Engineer: The target is 14-3-3 protein homolog 2-like, from Eumetazoa.

Target sequence: MAESASEQRQSMVERAKLAEHAEQYEDMAKCMKELVELDVVLTEEERNLLSVAYKNMLGARRAAWRVIASADQKQVEQELDESDSKRKAVKWLREKVETEMKEMCGEVLALLDKFLIPRVETAESEVFYQKMKGDYFRYLTEISEGDERDDMATKAKESYEKAHEKAAQLPNTNPVRLGLALNFSVFHYEIRNNPDEACRLAKEAFDDACKDLDQLQEDSYKDCTLIMQLLRDNLTLWTSENEDTGDQED

Starting binder: SRLERRADRLFTVFFSADPRDRKRLIELLLDQAEGVTAAERRAFRRLAQDGASYEDVREFFERLLSR

The two are predicted to dock like this:
Amino acid sequence: MAESASEQRQSMVERAKLAEHAEQYEDMAKCMKELVELDVVLTEEERNLLSVAYKNMLGARRAAWRVIASADQKQVEQELDESDSKRKAVKWLREKVETEMKEMCGEVLALLDKFLIPRVETAESEVFYQKMKGDYFRYLTEISEGDERDDMATKAKESYEKAHEKAAQLPNTNPVRLGLALNFSVFHYEIRNNPDEACRLAKEAFDDACKDLDQLQEDSYKDCTLIMQLLRDNLTLWTSENEDTGDQED
Amino acid sequence: SRLERRADRLFTVFFSADPRDRKRLIELLLDQAEGVTAAERRAFRRLAQDGASYEDVREFFERLLSR
Repeated sequence: MAESASEQRQSMVERAKLAEHAEQYEDMAKCMKELVELDVVLTEEERNLLSVAYKNMLGARRAAWRVIASADQKQVEQELDESDSKRKAVKWLREKVETEMKEMCGEVLALLDKFLIPRVETAESEVFYQKMKGDYFRYLTEISEGDERDDMATKAKESYEKAHEKAAQLPNTNPVRLGLALNFSVFHYEIRNNPDEACRLAKEAFDDACKDLDQLQEDSYKDCTLIMQLLRDNLTLWTSENEDTGDQED
Repeated sequence: SRLERRADRLFTVFFSADPRDRKRLIELLLDQAEGVTAAERRAFRRLAQDGASYEDVREFFERLLSR
């Protein structure tokens, strides 16, 4: 007997959860991509599973990339010739990992643009997807240079701005809204090299959430203040890193 | 359940965050929770690394929030 569309969808969710448990993140991502391509409105659980699948696959590559990029920089500092076999090996692996990362990010961005963002029905899901789009353009920026980097950074900024605008419809204490502020402020600090704007965004989100804390039940209060502490920790770190160096001693 | 909804909200932030913020969230949860053993602290700290199992992260969040 043929499965209903609802049964097929639930089967896909169960397969994705099994693949995740078995640490088969490529299979997990394929499953969630197929679910997205049904052109349906995802549940919160399904959105999280999609995000987990691609973030785990990409996370392994981001970690590898950082190691490879560090090795590459050391070889440049050692002035190794481009004909050196160790130099060639590092360049080969860097290009391979960057290509894989671009393919993974491109796939997520295409799903967001073609299927997910056009079908949003709530402010929270729109903020989630536009933030995700900003995050994946930010990841592309991290491995890009020159005009390509500037283009990716501009697209990340535009996506975060759309998320930020929509987040105004969510409570100040909403975890998705606060998570957006966290990542958008990191984007300004790390990608835009703009600590003033990073601090402004983080402080604004922190202060706005403070105004509404008394409206929360105890458990929601605890969860909100955990995320607020992340914002404050970044503010403290960024303020310390950008203090006036007029206090330098010889 | 209420615990599950709390875990889902924090998971949304945790999963999308950069590694430093992920590590910091784990430490904040460990500091908030009571009765966490040294073995549990080591296990939970591994969750900040890329590649952590979705179900392990969610299960650990539920365990930490219950304390």

Analyst: Every structure here, and every gain, loss or tie, is computed rather than measured.

Engineer: The first round swaps S16Y and Y54R in the binder. What happens?

Analyst: Computed binding goes down sharply. Binder S16 hydrogen-bonds to target K131 and, through its backbone, N183, while Y54 rests against target E20, L49 and V52. The variant has no reliable placement, and either swap could be responsible.

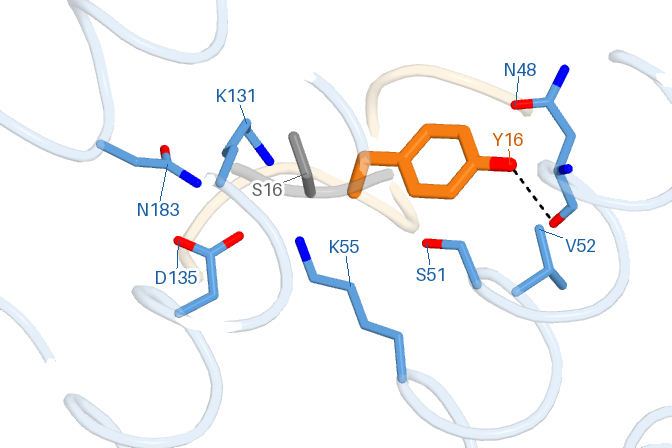
S16Y near target K131, D135 and N183, with the old side chain gray, the new one orange and target residues blue. The close-ups each come from a single predicted structure, whose polar contacts are dashed; only those that persist from model to model count as bonds in the text.

Engineer: What about R2Y with T12V?

Analyst: A large predicted loss, with no dependable pose. Tyrosine cannot replace the salt bridge from R2, in helix 1, to target D219. T12 only grazes the target, though that does not clear its swap.

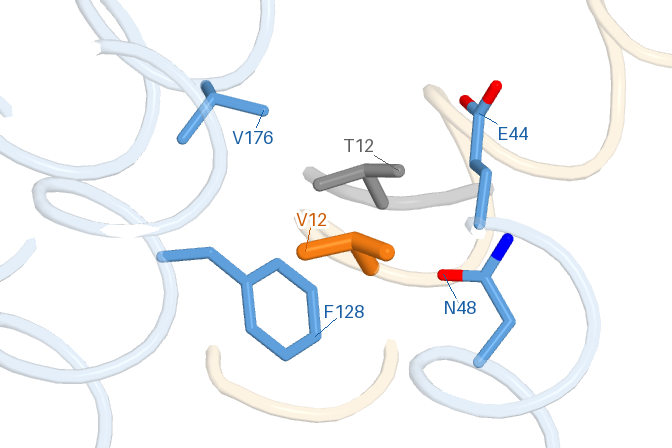
T12V near target E44, N48, F128 and V176.

Engineer: And Q32E with Y54R?

Analyst: Far inferior by the score, and its position is uncertain. Q32, in helix 2, leans on target L226, where a charge may be unwelcome, and arginine removes the ring of Y54 from a partly hydrophobic patch.

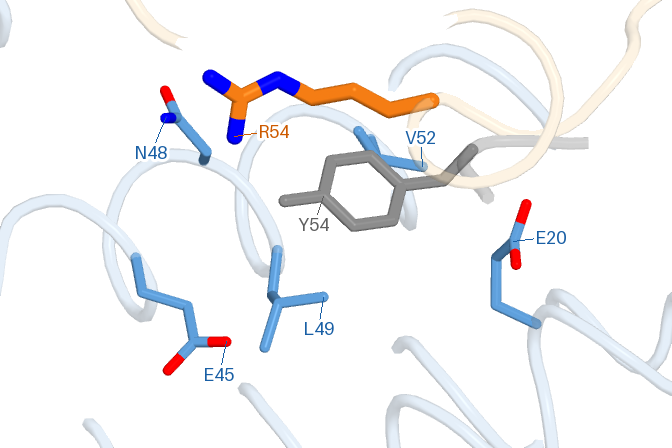
Y54R overlaid on the earlier pose, near target E20, L49 and V52.

Engineer: How do G51T and E55G fare?

Analyst: Computed binding is about level, so the start remains the template. Loop residue 51 loses its backbone hydrogen bonds to target Y25 and N56, while position 55 makes little contact either way. New salt bridges from binder R5 and R9 to target E44 and E124 may compensate.

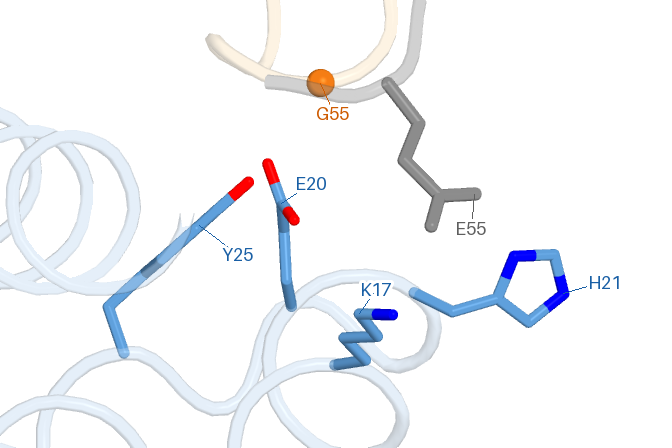
E55G near target K17, E20, H21 and Y25.

Engineer: Next, A17S with Y54R?

Analyst: The modelled interface deteriorates badly, leaving no trustworthy pose. Loop residue A17 only brushes target K55, L182 and N183. Y54R now appears in three heavy losses, making it suspect, though it never comes alone.

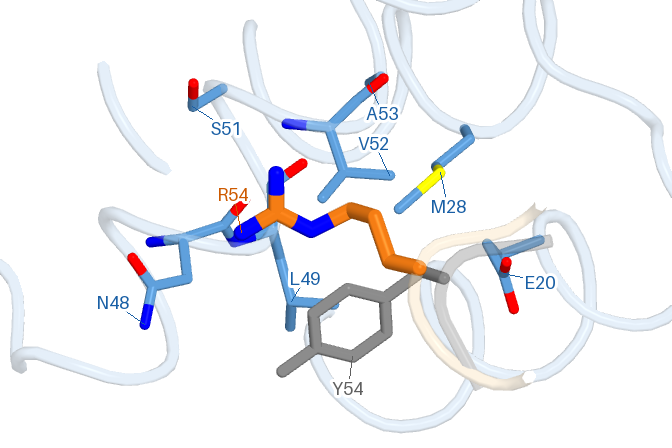
Y54R overlaid on the earlier pose, near target E20, L49 and V52.

Engineer: What do D21T and Y54S do?

Analyst: The pair is predicted to bind much more tightly and becomes the template. In helix 2, T21 gives up aspartate's hydrogen bond to target N234, keeps L182 and adds L230; its methyl group plausibly suits those leucines. In helix 4, S54 trades the ring's packing for hydrogen bonds to target E20 and N56. Either swap could drive the gain, which comes despite binder D18 losing its salt bridges to target R62 and R138.

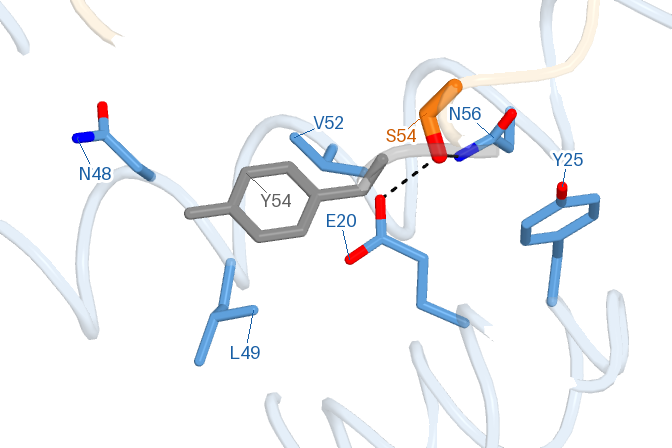
Y54S near target E20, V52 and N56.

Engineer: On that template, R22H and L28I?

Analyst: Computed binding falls steeply, and no pose is convincing. Histidine should ease the repulsion between binder R22 and target K55. However, L28 lies against target L226 and Q229, where isoleucine's different branching may fit poorly.

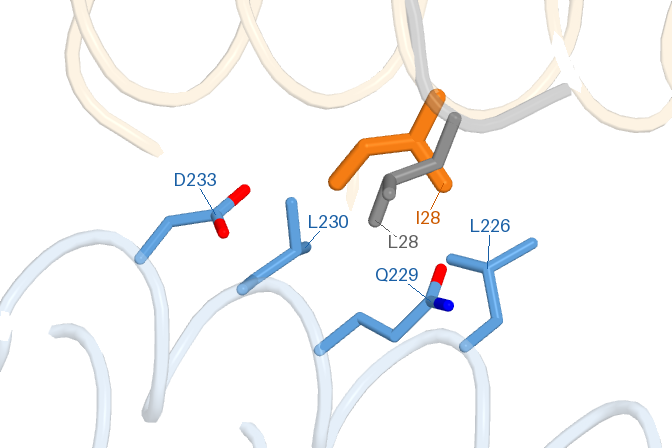
L28I near target L226, Q229 and L230.

Engineer: How about R9K with F15N?

Analyst: Essentially a tie by the score, so the template stays. In helix 1, K9 keeps arginine's contact with target P175 and adds a salt bridge to E44. N15 loses phenylalanine's contact with target N56, but still touches V52 and K55, retains the backbone hydrogen bond to K55 and gains a bond to S51.

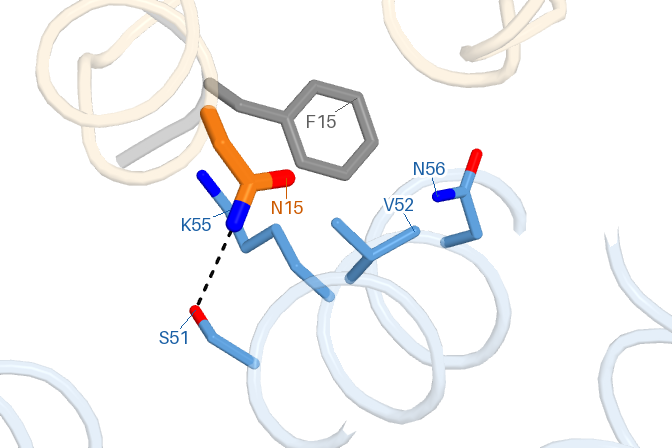
F15N near target S51, V52, K55 and N56.

Engineer: And D50N with R58H?

Analyst: This is predicted to bind far more weakly. Binder D50 forms salt bridges with target R62 and R66, and binder R58 with target E20. Neither replacement holds a steady contact, suggesting that these charges help anchor this end of the binder.

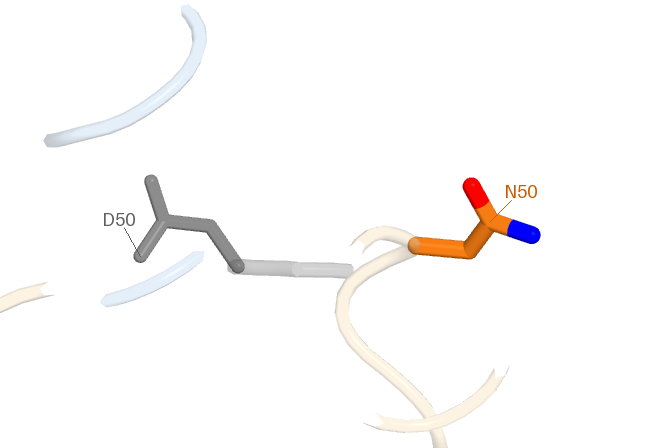
D50N with the old binder overlaid on the new pose, and no target residue near enough to draw.

Engineer: What comes of L10D with A17S?

Analyst: A major predicted loss, without a settled pose. L10 sits against target D223 and I227, so aspartate would bring a negative charge beside both another acid and a hydrophobic side chain. That seems the likelier cause, but A17S is not excluded.

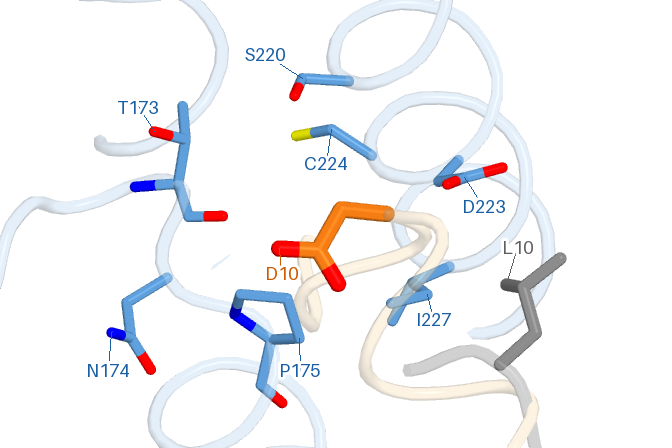
L10D overlaid on the earlier pose, near target P175, D223 and I227.

Engineer: F15Q on its own?

Analyst: It is much inferior by the score. Like asparagine, glutamine hydrogen-bonds to target S51, but it loses the backbone bond to K55 and the packing on V52, as well as N56. Since N15 keeps those first two contacts, alongside R9K, the trouble may be glutamine's longer shape rather than its polarity.

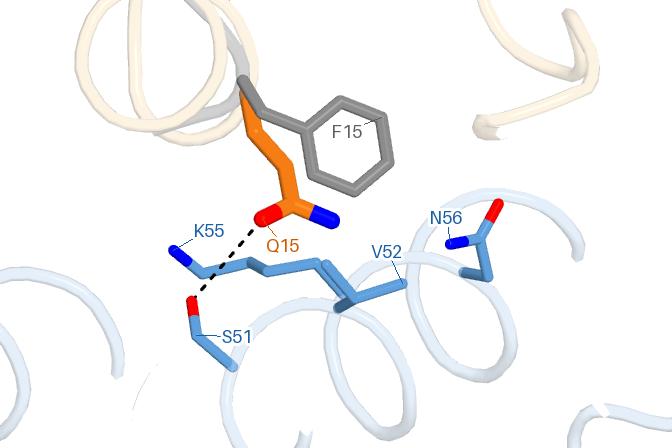
F15Q near target S51, V52, K55 and N56.

Engineer: Then L28A and R58Q?

Analyst: The modelled interface deteriorates greatly, and the binder's placement is unclear. Alanine offers less surface than leucine to target L226 and Q229, and glutamine lacks the charge for a salt bridge to target E20. Either could matter.

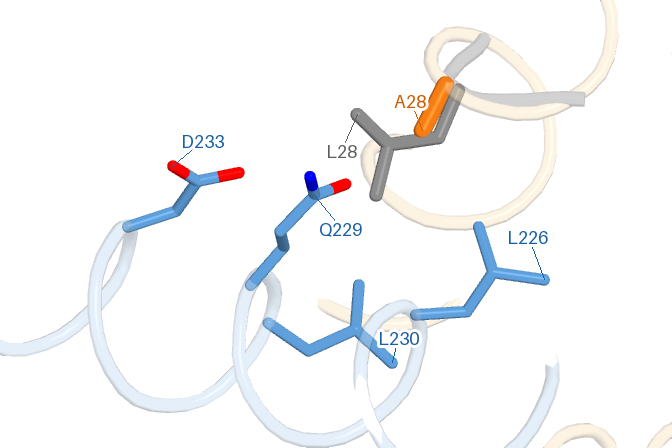
L28A overlaid on the earlier pose, near target L226, Q229 and L230.

Engineer: What about R6E and R22L?

Analyst: Computed binding drops a long way, with no credible pose. Binder R6 forms salt bridges with target D219 and D223, which glutamate would probably repel. Leucine removes a positive charge near target K55, but any benefit is invisible here.

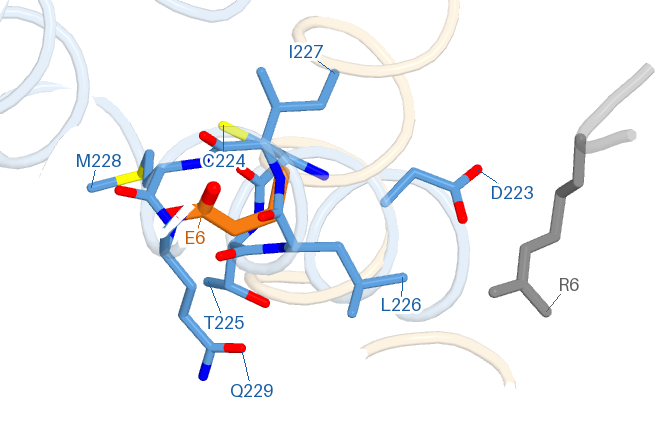
R6E overlaid on the earlier pose, near target D223, L226 and I227.

Engineer: And E34D with S54Y?

Analyst: A large predicted loss. Loop position 34 has no lasting target contact in either form. Tyrosine at 54 rests on target V52 but forfeits serine's hydrogen bonds to E20 and N56, and binder D50 loses target R62. This suggests serine contributes to the earlier gain, although E34D clouds the comparison.

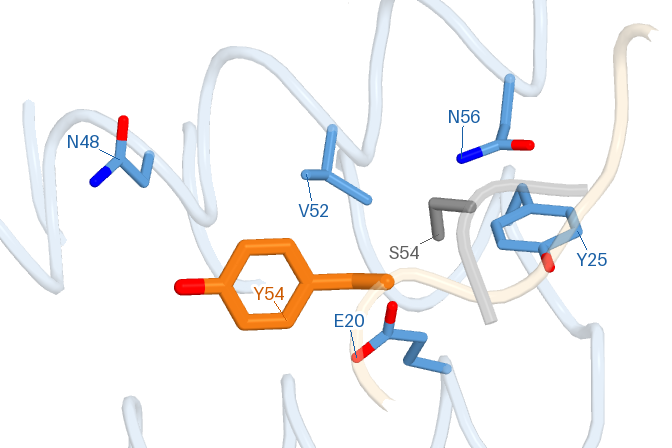
S54Y near target E20, V52 and N56.

Engineer: What does F60M do?

Analyst: Computed binding goes up, making this the template. Neither side chain at this helix 4 position steadily touches the target. Binder R6 gains contact with target K222 but loses its D219 salt bridge, and binder L25 and L29 slip off target L226. The contacts do not explain the gain.

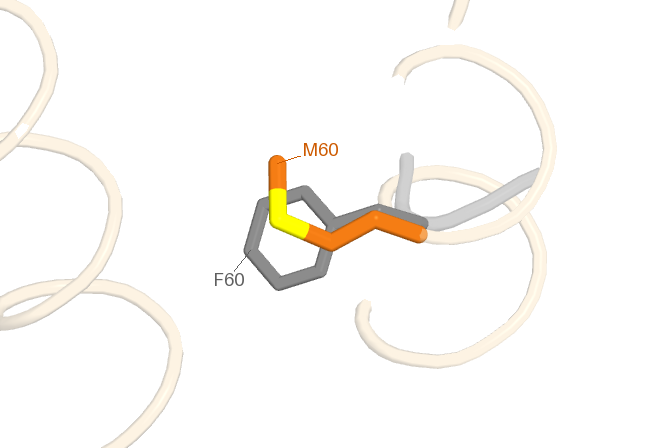
F60M, with no target residue near enough to draw.

Engineer: Now E4R with L29V?

Analyst: The modelled interface improves, and both swaps join the template. Position 4 makes no regular target contact, and position 29 only skims target L226, before and after. Binder R9 gains packing on target D223 and S16 a hydrogen bond to N183, while L28 leaves L226. The benefit may be indirect, and neither swap is isolated.

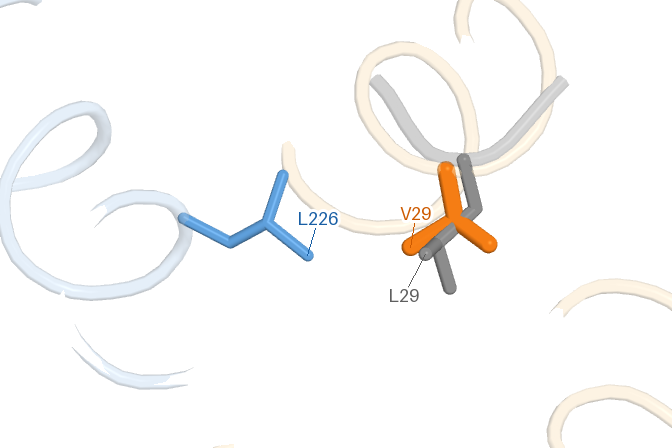
L29V near target L226.

Engineer: And F15Q on this template?

Analyst: It is predicted to bind much more weakly. Glutamine still touches target K55, but again loses the backbone hydrogen bond to it and the contact with N56. Binder S54 and E55 also let go of target E20, so the disturbance seems to spread.

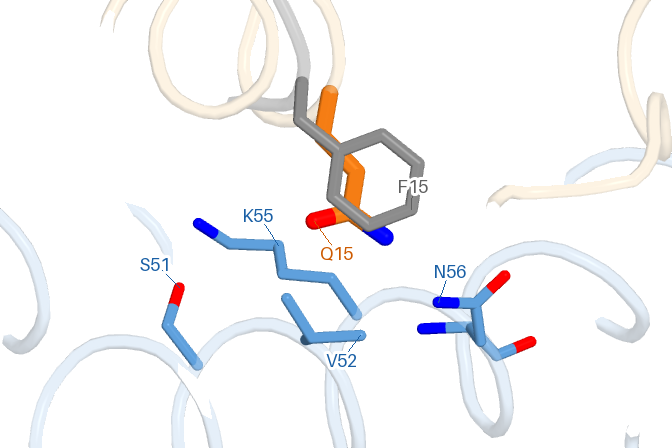
F15Q near target S51, V52, K55 and N56.

Engineer: Which design is best overall, and what does this target want?

Analyst: The best carries E4R, D21T, L29V, Y54S and F60M. It is far superior to the start by the score, with a confidently modelled interface.

Its sequence: SRLRRRADRLFTVFFSADPRTRKRLIELVLDQAEGVTAAERRAFRRLAQDGASSEDVREMFERLLSR

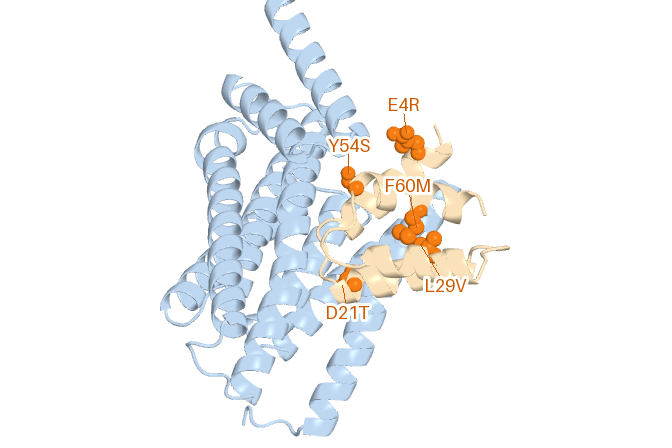
The whole final complex, with the target pale blue, the binder pale orange and side chains changed from the start as orange spheres.

Analyst: The predictions favor positive side chains at binder positions 2, 6 and 9, facing target D219 and D223, and at 24, facing D233. They favor hydrophobic packing from binder L10, V13, T21, L25 and L28 along target L182, L226, I227 and L230.

Binder S16 supplies a small polar group for target K131 and N183. Position 15 seems to need its backbone bond to target K55, which phenylalanine keeps, as does asparagine alongside R9K. Further along, the predictions favor an acid at binder 50 for target R62 and R66, serine at 54 for E20 and N56, and arginine at 58 for E20.

The clearest thing to avoid is glutamine at 15. Acids at 6 or 10, bulk at 16 or 54, trimming or reshaping L28, and removing the charges at 2, 50 or 58 also accompany predicted losses, though that evidence comes from paired swaps.